The target is ATP-dependent (S)-NAD(P)H-hydrate dehydratase from Saprolegniaceae.

Target sequence (possibly one domain of the protein): MDPKVLVPSLSYDKHKGQYGKVGIVGGCVEYTGAPYYAGISALKTGADLCHVFCAPDAAIPIKCYSPELIVHPFLSPFLVTNVTSVLGRLDALVVGPGLGRDPDILDAAKTIIGAAKARQLPLVLDGDALFLVSTDLSLVHGYEQAILTPNIMEYTRLCVSLGLLDTLDLTQAATLPPQLVAAKLGHVTVLQKGHVDVVSDGVATTEQASQGCPRRCGGQGDVRAGRQHWNIPRMACRATLVRLIAIHDRDSRSTPRKPPATVAAPVSALCLAALGGSLLTRESARLAFATHGRATTTPDLIASIPTAFGTLFDS

Starting minibinder sequence: MTKLEEVRKIGSIIEILLRAIGGSKKDIKELRRAFRKYRDNPENPEYYKKLMEAIERLVSKIKKALS

Backbone model:
Amino acid sequence: MDPKVLVPSLSYDKHKGQYGKVGIVGGCVEYTGAPYYAGISALKTGADLCHVFCAPDAAIPIKCYSPELIVHPFLSPFLVTNVTSVLGRLDALVVGPGLGRDPDILDAAKTIIGAAKARQLPLVLDGDALFLVSTDLSLVHGYEQAILTPNIMEYTRLCVSLGLLDTLDLTQAATLPPQLVAAKLGHVTVLQKGHVDVVSDGVATTEQASQGCPRRCGGQGDVRAGRQHWNIPRMACRATLVRLIAIHDRDSRSTPRKPPATVAAPVSALCLAALGGSLLTRESARLAFATHGRATTTPDLIASIPTAFGTLFDS
Amino acid sequence: MTKLEEVRKIGSIIEILLRAIGGSKKDIKELRRAFRKYRDNPENPEYYKKLMEAIERLVSKIKKALS
Repeated sequence: MDPKVLVPSLSYDKHKGQYGKVGIVGGCVEYTGAPYYAGISALKTGADLCHVFCAPDAAIPIKCYSPELIVHPFLSPFLVTNVTSVLGRLDALVVGPGLGRDPDILDAAKTIIGAAKARQLPLVLDGDALFLVSTDLSLVHGYEQAILTPNIMEYTRLCVSLGLLDTLDLTQAATLPPQLVAAKLGHVTVLQKGHVDVVSDGVATTEQASQGCPRRCGGQGDVRAGRQHWNIPRMACRATLVRLIAIHDRDSRSTPRKPPATVAAPVSALCLAALGGSLLTRESARLAFATHGRATTTPDLIASIPTAFGTLFDS
Repeated sequence: MTKLEEVRKIGSIIEILLRAIGGSKKDIKELRRAFRKYRDNPENPEYYKKLMEAIERLVSKIKKALS
């Protein structure tokens, strides 16, 4: 099934408030760029509003990057209730970009995940949110409205926590199919990024092999200095996933289920969203690389998102 | 309002004020740790006592800085 089915057609009758409200939980004093890139990427796909919920001391830098983001400095044990009160206004939530591993921030993230689940809010879990999940699998187990976007290290840690591996052996983890991991987590959706992207909810598996940008080819076995750009496509993909999930969730809540084409399982809709995010990220990277070559940066990729989105998803 | 909700609200005000007066990150982290211990073990009177002692100490620091 084509992910285009998740994107409503543009029309005068549908343009009011139908493009989604997204939240990003992340940002600490050390990592202020990642939540900004995730948020601005969501806006570049046409989201109506983007909220960033960050550590108090990360808020000013993130606000300075863009006035387009609504920044909430509330990731602490005392302030987290200011985040949970906003969750009802959101269509989807991303947890993890630049989150860090400070115990206070992780504690607040746990509270937010619990409140989002109670509201049936679609979740994308990335980065240090996946580290947190590895320490407490009950945070996501059986929550079929969750998408996990692990890299190989995060995937390996999940596999160890699930009892599928004894040690952090990346080579052995790479042989474990995402379908097994998704099923063991109670049918969450897993998007494993790699040479090909693999998406599974534990029942079905889809691969996406579209060539986007040679940077992925050059990153195999490379030194750390050449790897700082690997996170750029992941952040843009995750923000795009949040945007596509937000569009789908809003349509589901506002309109009775489409009778025959309702993918009966929310899992199927999340797999389509994950696939759409992968396609958009690869096409955006391809467009950016075609223009900027080896000098391609995250802003260049983000600038390509509207064109790539139109090519892939607009009719 | 529950006792936990009251303490959370007091803690948020103290954290905001400490940040406004340039208070140490160490004081904020200690207050947060005391709160988490009380929140996770509300039946243990020592954790509530230690939390109230931390609050009183920090209120004194804030009053001194504002005087």

Nothing here has been assayed: every structure and every effect on binding is a model's prediction.

Q: Binder residues R8 and R19 lie in helix 1, with unknown contacts because the starting design cannot be placed reliably on the target. What does R8M/R19Y do?

A: The mutant scores about the same as the start, which remains the best design so far. Exchanging these positive charges for methionine and tyrosine leaves the binding mode unresolved.

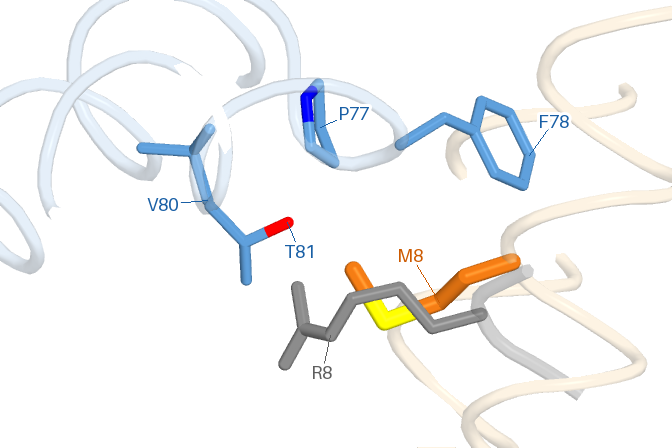
R8M is shown near target P77, F78, V80 and T81, with the old side chain gray, the new one orange and target residues blue. Only one of the repeated predictions is pictured each time, with dashes for its possible hydrogen bonds; the text goes by what most predictions agree on, which may be fewer bonds.

Q: Binder R36, in helix 2, likewise has no assignable partner. How does R36L fare?

A: Predicted binding is stronger, and R36L is carried forward. The binder now takes a defined position, with L36 against target P77 and D107. Leucine probably suits the nonpolar proline ring better than a long, charged arginine does.

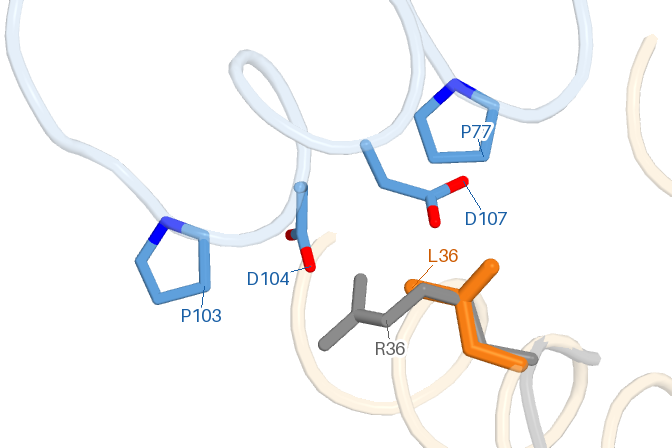
R36L is shown with target P77, P103, D104 and D107.

Q: Binder S12, in helix 1, grazes target F78 and L79, while binder L36 rests on target P77 and D107. What follows from S12V/L36W?

A: It scores below the best design so far and is dropped. Its placement is uncertain, so no new contacts explain the result. Tryptophan may be too bulky, or branched valine may fit poorly in the helix.

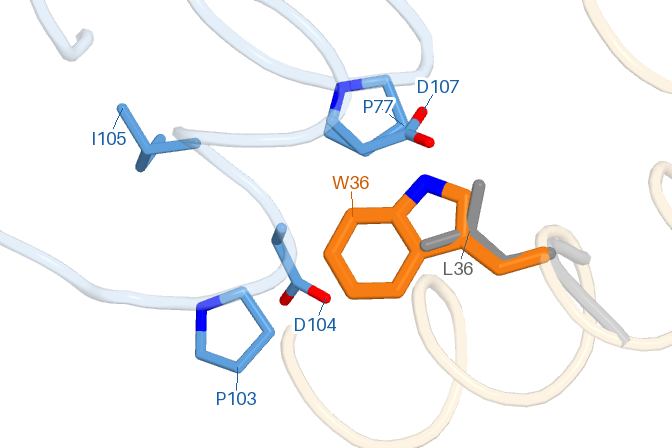
L36W is overlaid on the earlier design's pose beside target P77, P103, D104, I105 and D107.

Q: In helix 1, binder S12 lightly touches target F78 and L79, and binder E15 lies against that same F78. How does S12N/E15W compare?

A: Predicted binding is essentially unchanged, and neither substitution is kept. The binder shifts: N12 hydrogen-bonds to target S76 and contacts F78 and L79, while W15 spreads over target P56, S76, P77, F78, D104 and I105, hydrogen-bonding to D104.

Binder R8 trades its bond to the target P77 backbone and its packing on F78 for hydrogen bonds to the F78 backbone, T81 and N82. Binder K29 loses its salt bridge to target D102. The gains and losses may simply cancel.

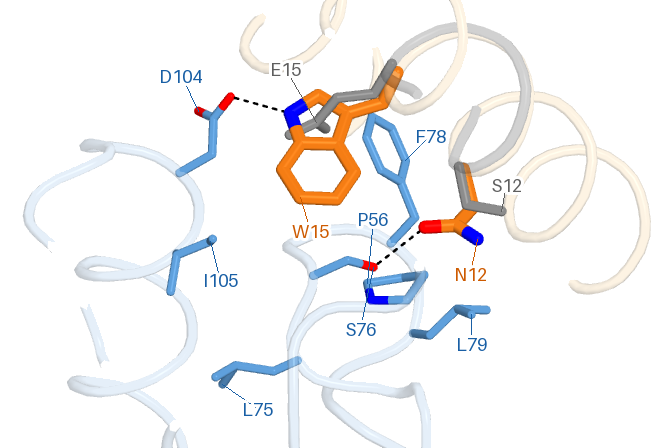
E15W and S12N appear near target P56, S76, F78, L79 and D104, with the old binder laid onto the new pose.

Q: Binder R32, in helix 2, lies along target P77, F78 and D104, forming a salt bridge with the last. Binder L36 meets target P77 and D107. What is the effect of R32A/L36F?

A: The mutant underperforms badly in silico and is discarded, with no dependable binding mode. Alanine can supply neither arginine's reach nor its charge, and rigid phenylalanine may not fit where leucine does. Either could be responsible.

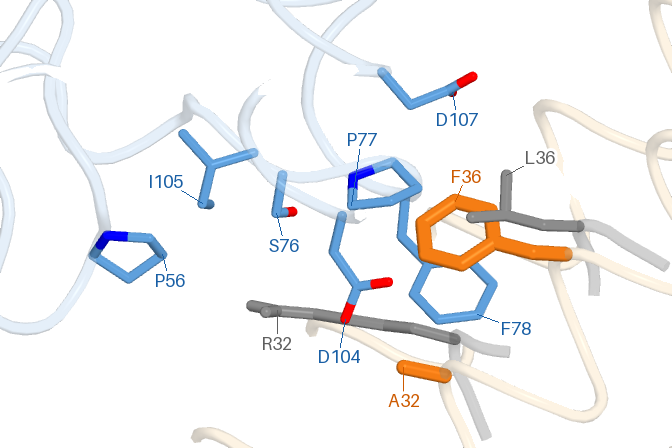
R32A and L36F are superimposed on the earlier pose near target P77, F78, D104 and D107.

Q: Also in helix 2, binder R33 only brushes target D104, whereas binder L36 sits against target P77 and D107. What happens with R33F/L36A?

A: Predicted binding is far weaker, so the pair is rejected. The model can no longer position the binder with confidence. Losing leucine's nonpolar contact is a plausible cause, given its earlier benefit, but removing a positive charge near an aspartate could also matter.

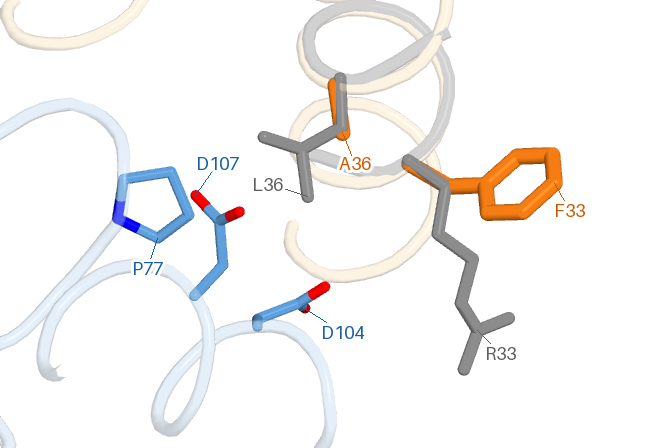
L36A and R33F are laid onto the earlier pose with target P77, D104 and D107.

Q: In helix 2, binder K25 forms a salt bridge with target D57, and binder L31 contacts target F78. Where does K25H/L31W land?

A: It scores far below the best design so far, which still carries only R36L. No reliable complex emerges. Histidine, shorter and mostly neutral, is probably a poor replacement in the salt bridge, and tryptophan may crowd target F78.

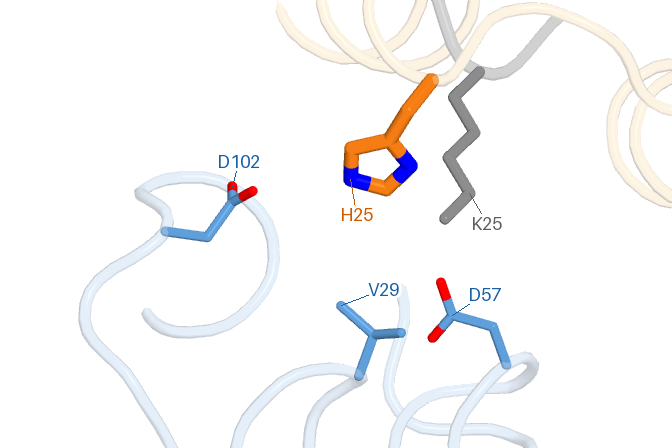
K25H is shown with target V29, D57 and D102.

Q: Binder R8 hydrogen-bonds to the backbone of target P77 and leans on F78. Binder R32 contacts target P77 and F78 and pairs with D104. What does R8Q/R32F bring?

A: Predicted binding is much stronger, and both substitutions join R36L. Binder Q8 hydrogen-bonds to the backbone of target P77 and F78 and rests against T81. Binder F32 covers target P77, F78 and D104 without the salt bridge.

Elsewhere, binder S12 gains a hydrogen bond to the target F78 backbone, and binder E15 bonds to target S76 and contacts L79, although binder L36 loses touch with target P77. Glutamine's amide seems well matched to exposed backbone, and phenylalanine to the target loop's rings, but their shares of the gain cannot be separated.

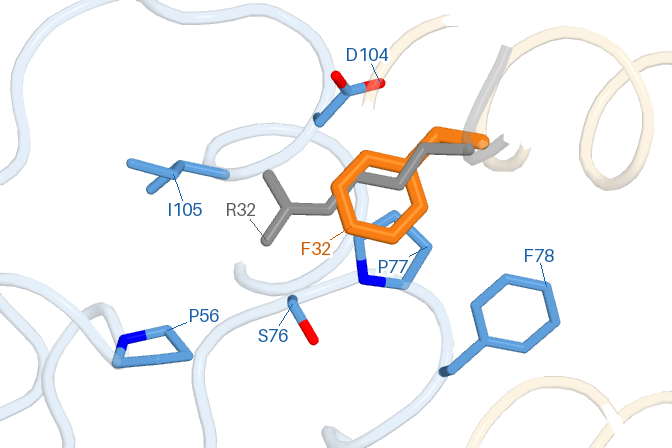
R32F is shown among target P56, S76, P77, F78, D104 and I105.

Q: Binder F32 lies over target P77, F78 and D104. How does F32A alone perform?

A: It underperforms in silico, so F32 stays. Alanine scarcely reaches those residues. Binder Q8 and S12 exchange their hydrogen bonds to the target F78 backbone for packing against that residue, Q8 leaves target T81, and binder L36 regains target P77. This isolated change suggests that the ring both fills space and holds helix 1 in position for hydrogen bonding.

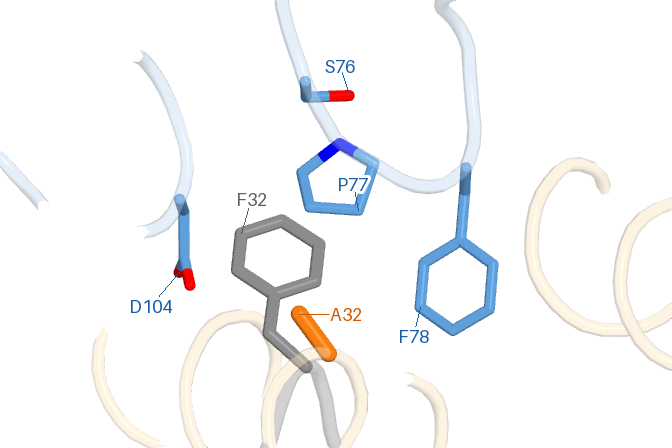
F32A is shown beside target S76, P77, F78 and D104.

Q: In helix 1, binder E15 hydrogen-bonds to target S76 and touches L79, while binder R19 rests on target P56. What comes of E15K/R19H?

A: The mutant scores far below the best design so far and is set aside. Its contacts cannot be assigned. Lysine cannot accept a hydrogen bond as glutamate can, and histidine may fall short of target P56, so either might contribute.

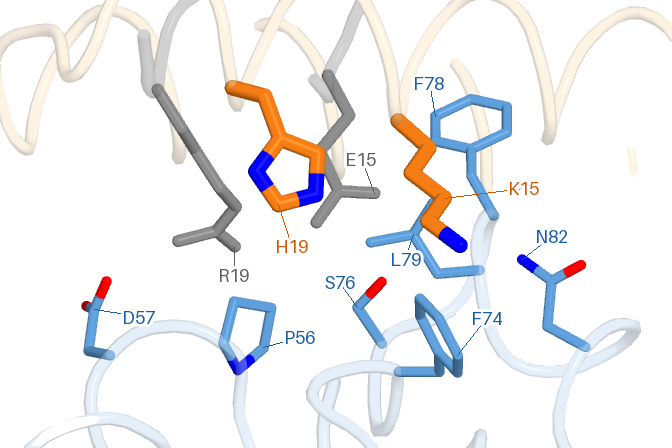
E15K and R19H are overlaid on the earlier pose near target P56, D57, S76, F78 and L79.

Q: Binder S12 hydrogen-bonds to the target F78 backbone, and binder G23, in the loop between helices 1 and 2, has no lasting target contact. How does S12A/G23A fare?

A: It outperforms the best design so far in silico and replaces it. Binder A12 nestles against target F78, while A23 still has no steady partner. A methyl group may suit the aromatic neighbour better than a hydroxyl, or replacing glycine may stiffen the binder's loop. Neither is tested alone.

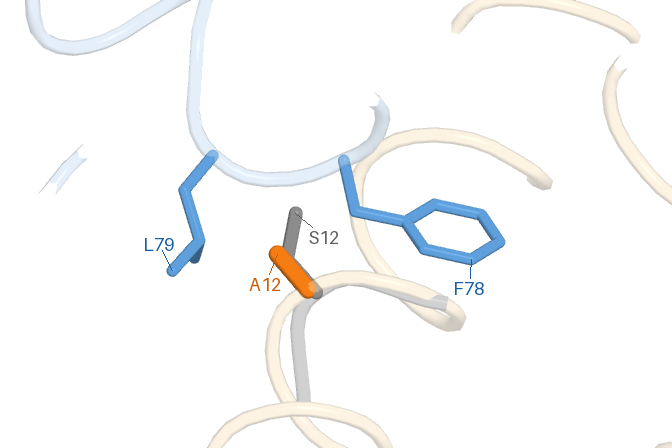
S12A is shown with target F78 and L79.

Q: Binder Q8 bonds to the backbone of target P77 and F78 and touches T81, and binder A12 sits against target F78. What does Q8I/A12W do?

A: Predicted binding is much weaker, and Q8 and A12 are retained. The mutant has no trustworthy placement. Isoleucine's side chain cannot make glutamine's hydrogen bonds, and tryptophan may overfill the space that alanine occupies.

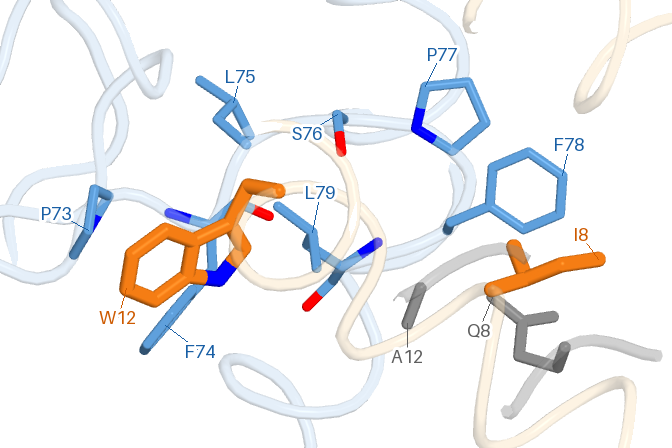
A12W and Q8I are laid onto the earlier pose beside target F74, S76, P77, F78 and L79.

Q: Binder R19 contacts target P56, and binder K29, in helix 2, forms salt bridges with target D102 and D104. What is the result of R19E/K29D?

A: The pair underperforms by a wide margin in silico and is not adopted. The binding mode becomes uncertain. Both substitutions turn positive charges negative, and repulsion between binder D29 and the target aspartates is a likely contributor, though E19 may share the blame.

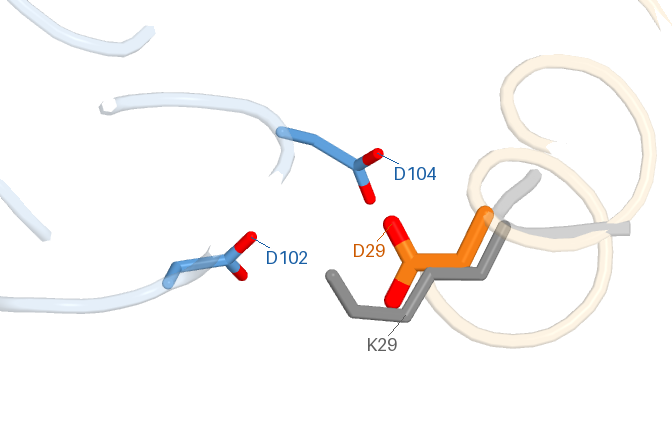
K29D is superimposed on the earlier pose with target D102 and D104.

Q: Binder G11, in helix 1, makes glancing contact with target F78, and binder F35, in helix 2, presses on target P77 and F78. How does G11Y/F35I compare?

A: It scores far below the best design so far and is left behind. With no reliable structure of the complex, the cause is conjectural: tyrosine may collide with the target loop, while isoleucine gives up an aromatic face against it.

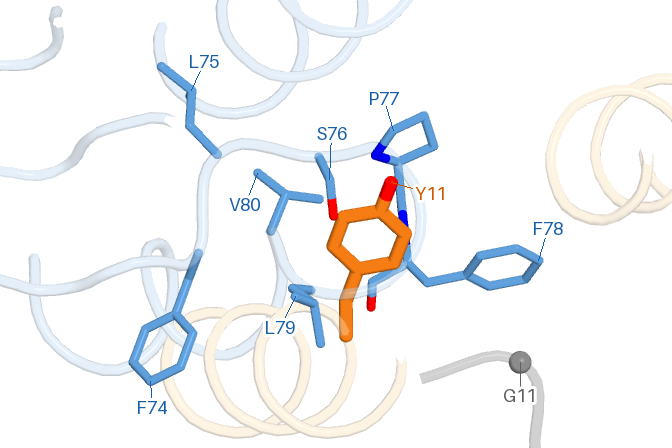
G11Y is overlaid on the earlier pose near target S76, P77, F78, L79 and V80.

The best design overall carries R8Q/S12A/G23A/R32F/R36L. Its predicted binding is far stronger than the start's, and its interface is modelled with confidence.

Final sequence: MTKLEEVQKIGAIIEILLRAIGASKKDIKELFRAFLKYRDNPENPEYYKKLMEAIERLVSKIKKALS

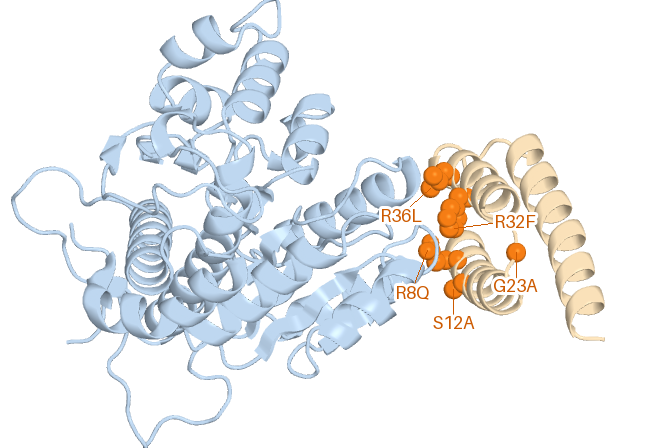
The whole final complex is shown with the target pale blue, the binder pale orange and side chains that differ from the start as orange spheres.

The predictions favor a binder that surrounds target P77, F78 and L79 with fitted nonpolar side chains: small A12, aliphatic I16, L31 and L36, and aromatic F32 and F35. The clearest evidence is for leucine over arginine at binder position 36 and phenylalanine over alanine at 32. The other preferences rest on paired substitutions or modelled contacts.

Around that core, the predictions favor an amide at binder position 8 for the target loop's backbone, glutamate at 15 for target S76, and arginine's long reach at 19 for target P56. Positive charges at binder K29 and R39 complement target D102, D104 and D107.

They disfavor mutants that reverse charges at binder positions 15, 19 and 29, shrink 32 or 36 to alanine, or put large aromatics at 11, 12, 31 or 36. A broader contact patch, such as tryptophan gives at 15, need not mean stronger predicted binding.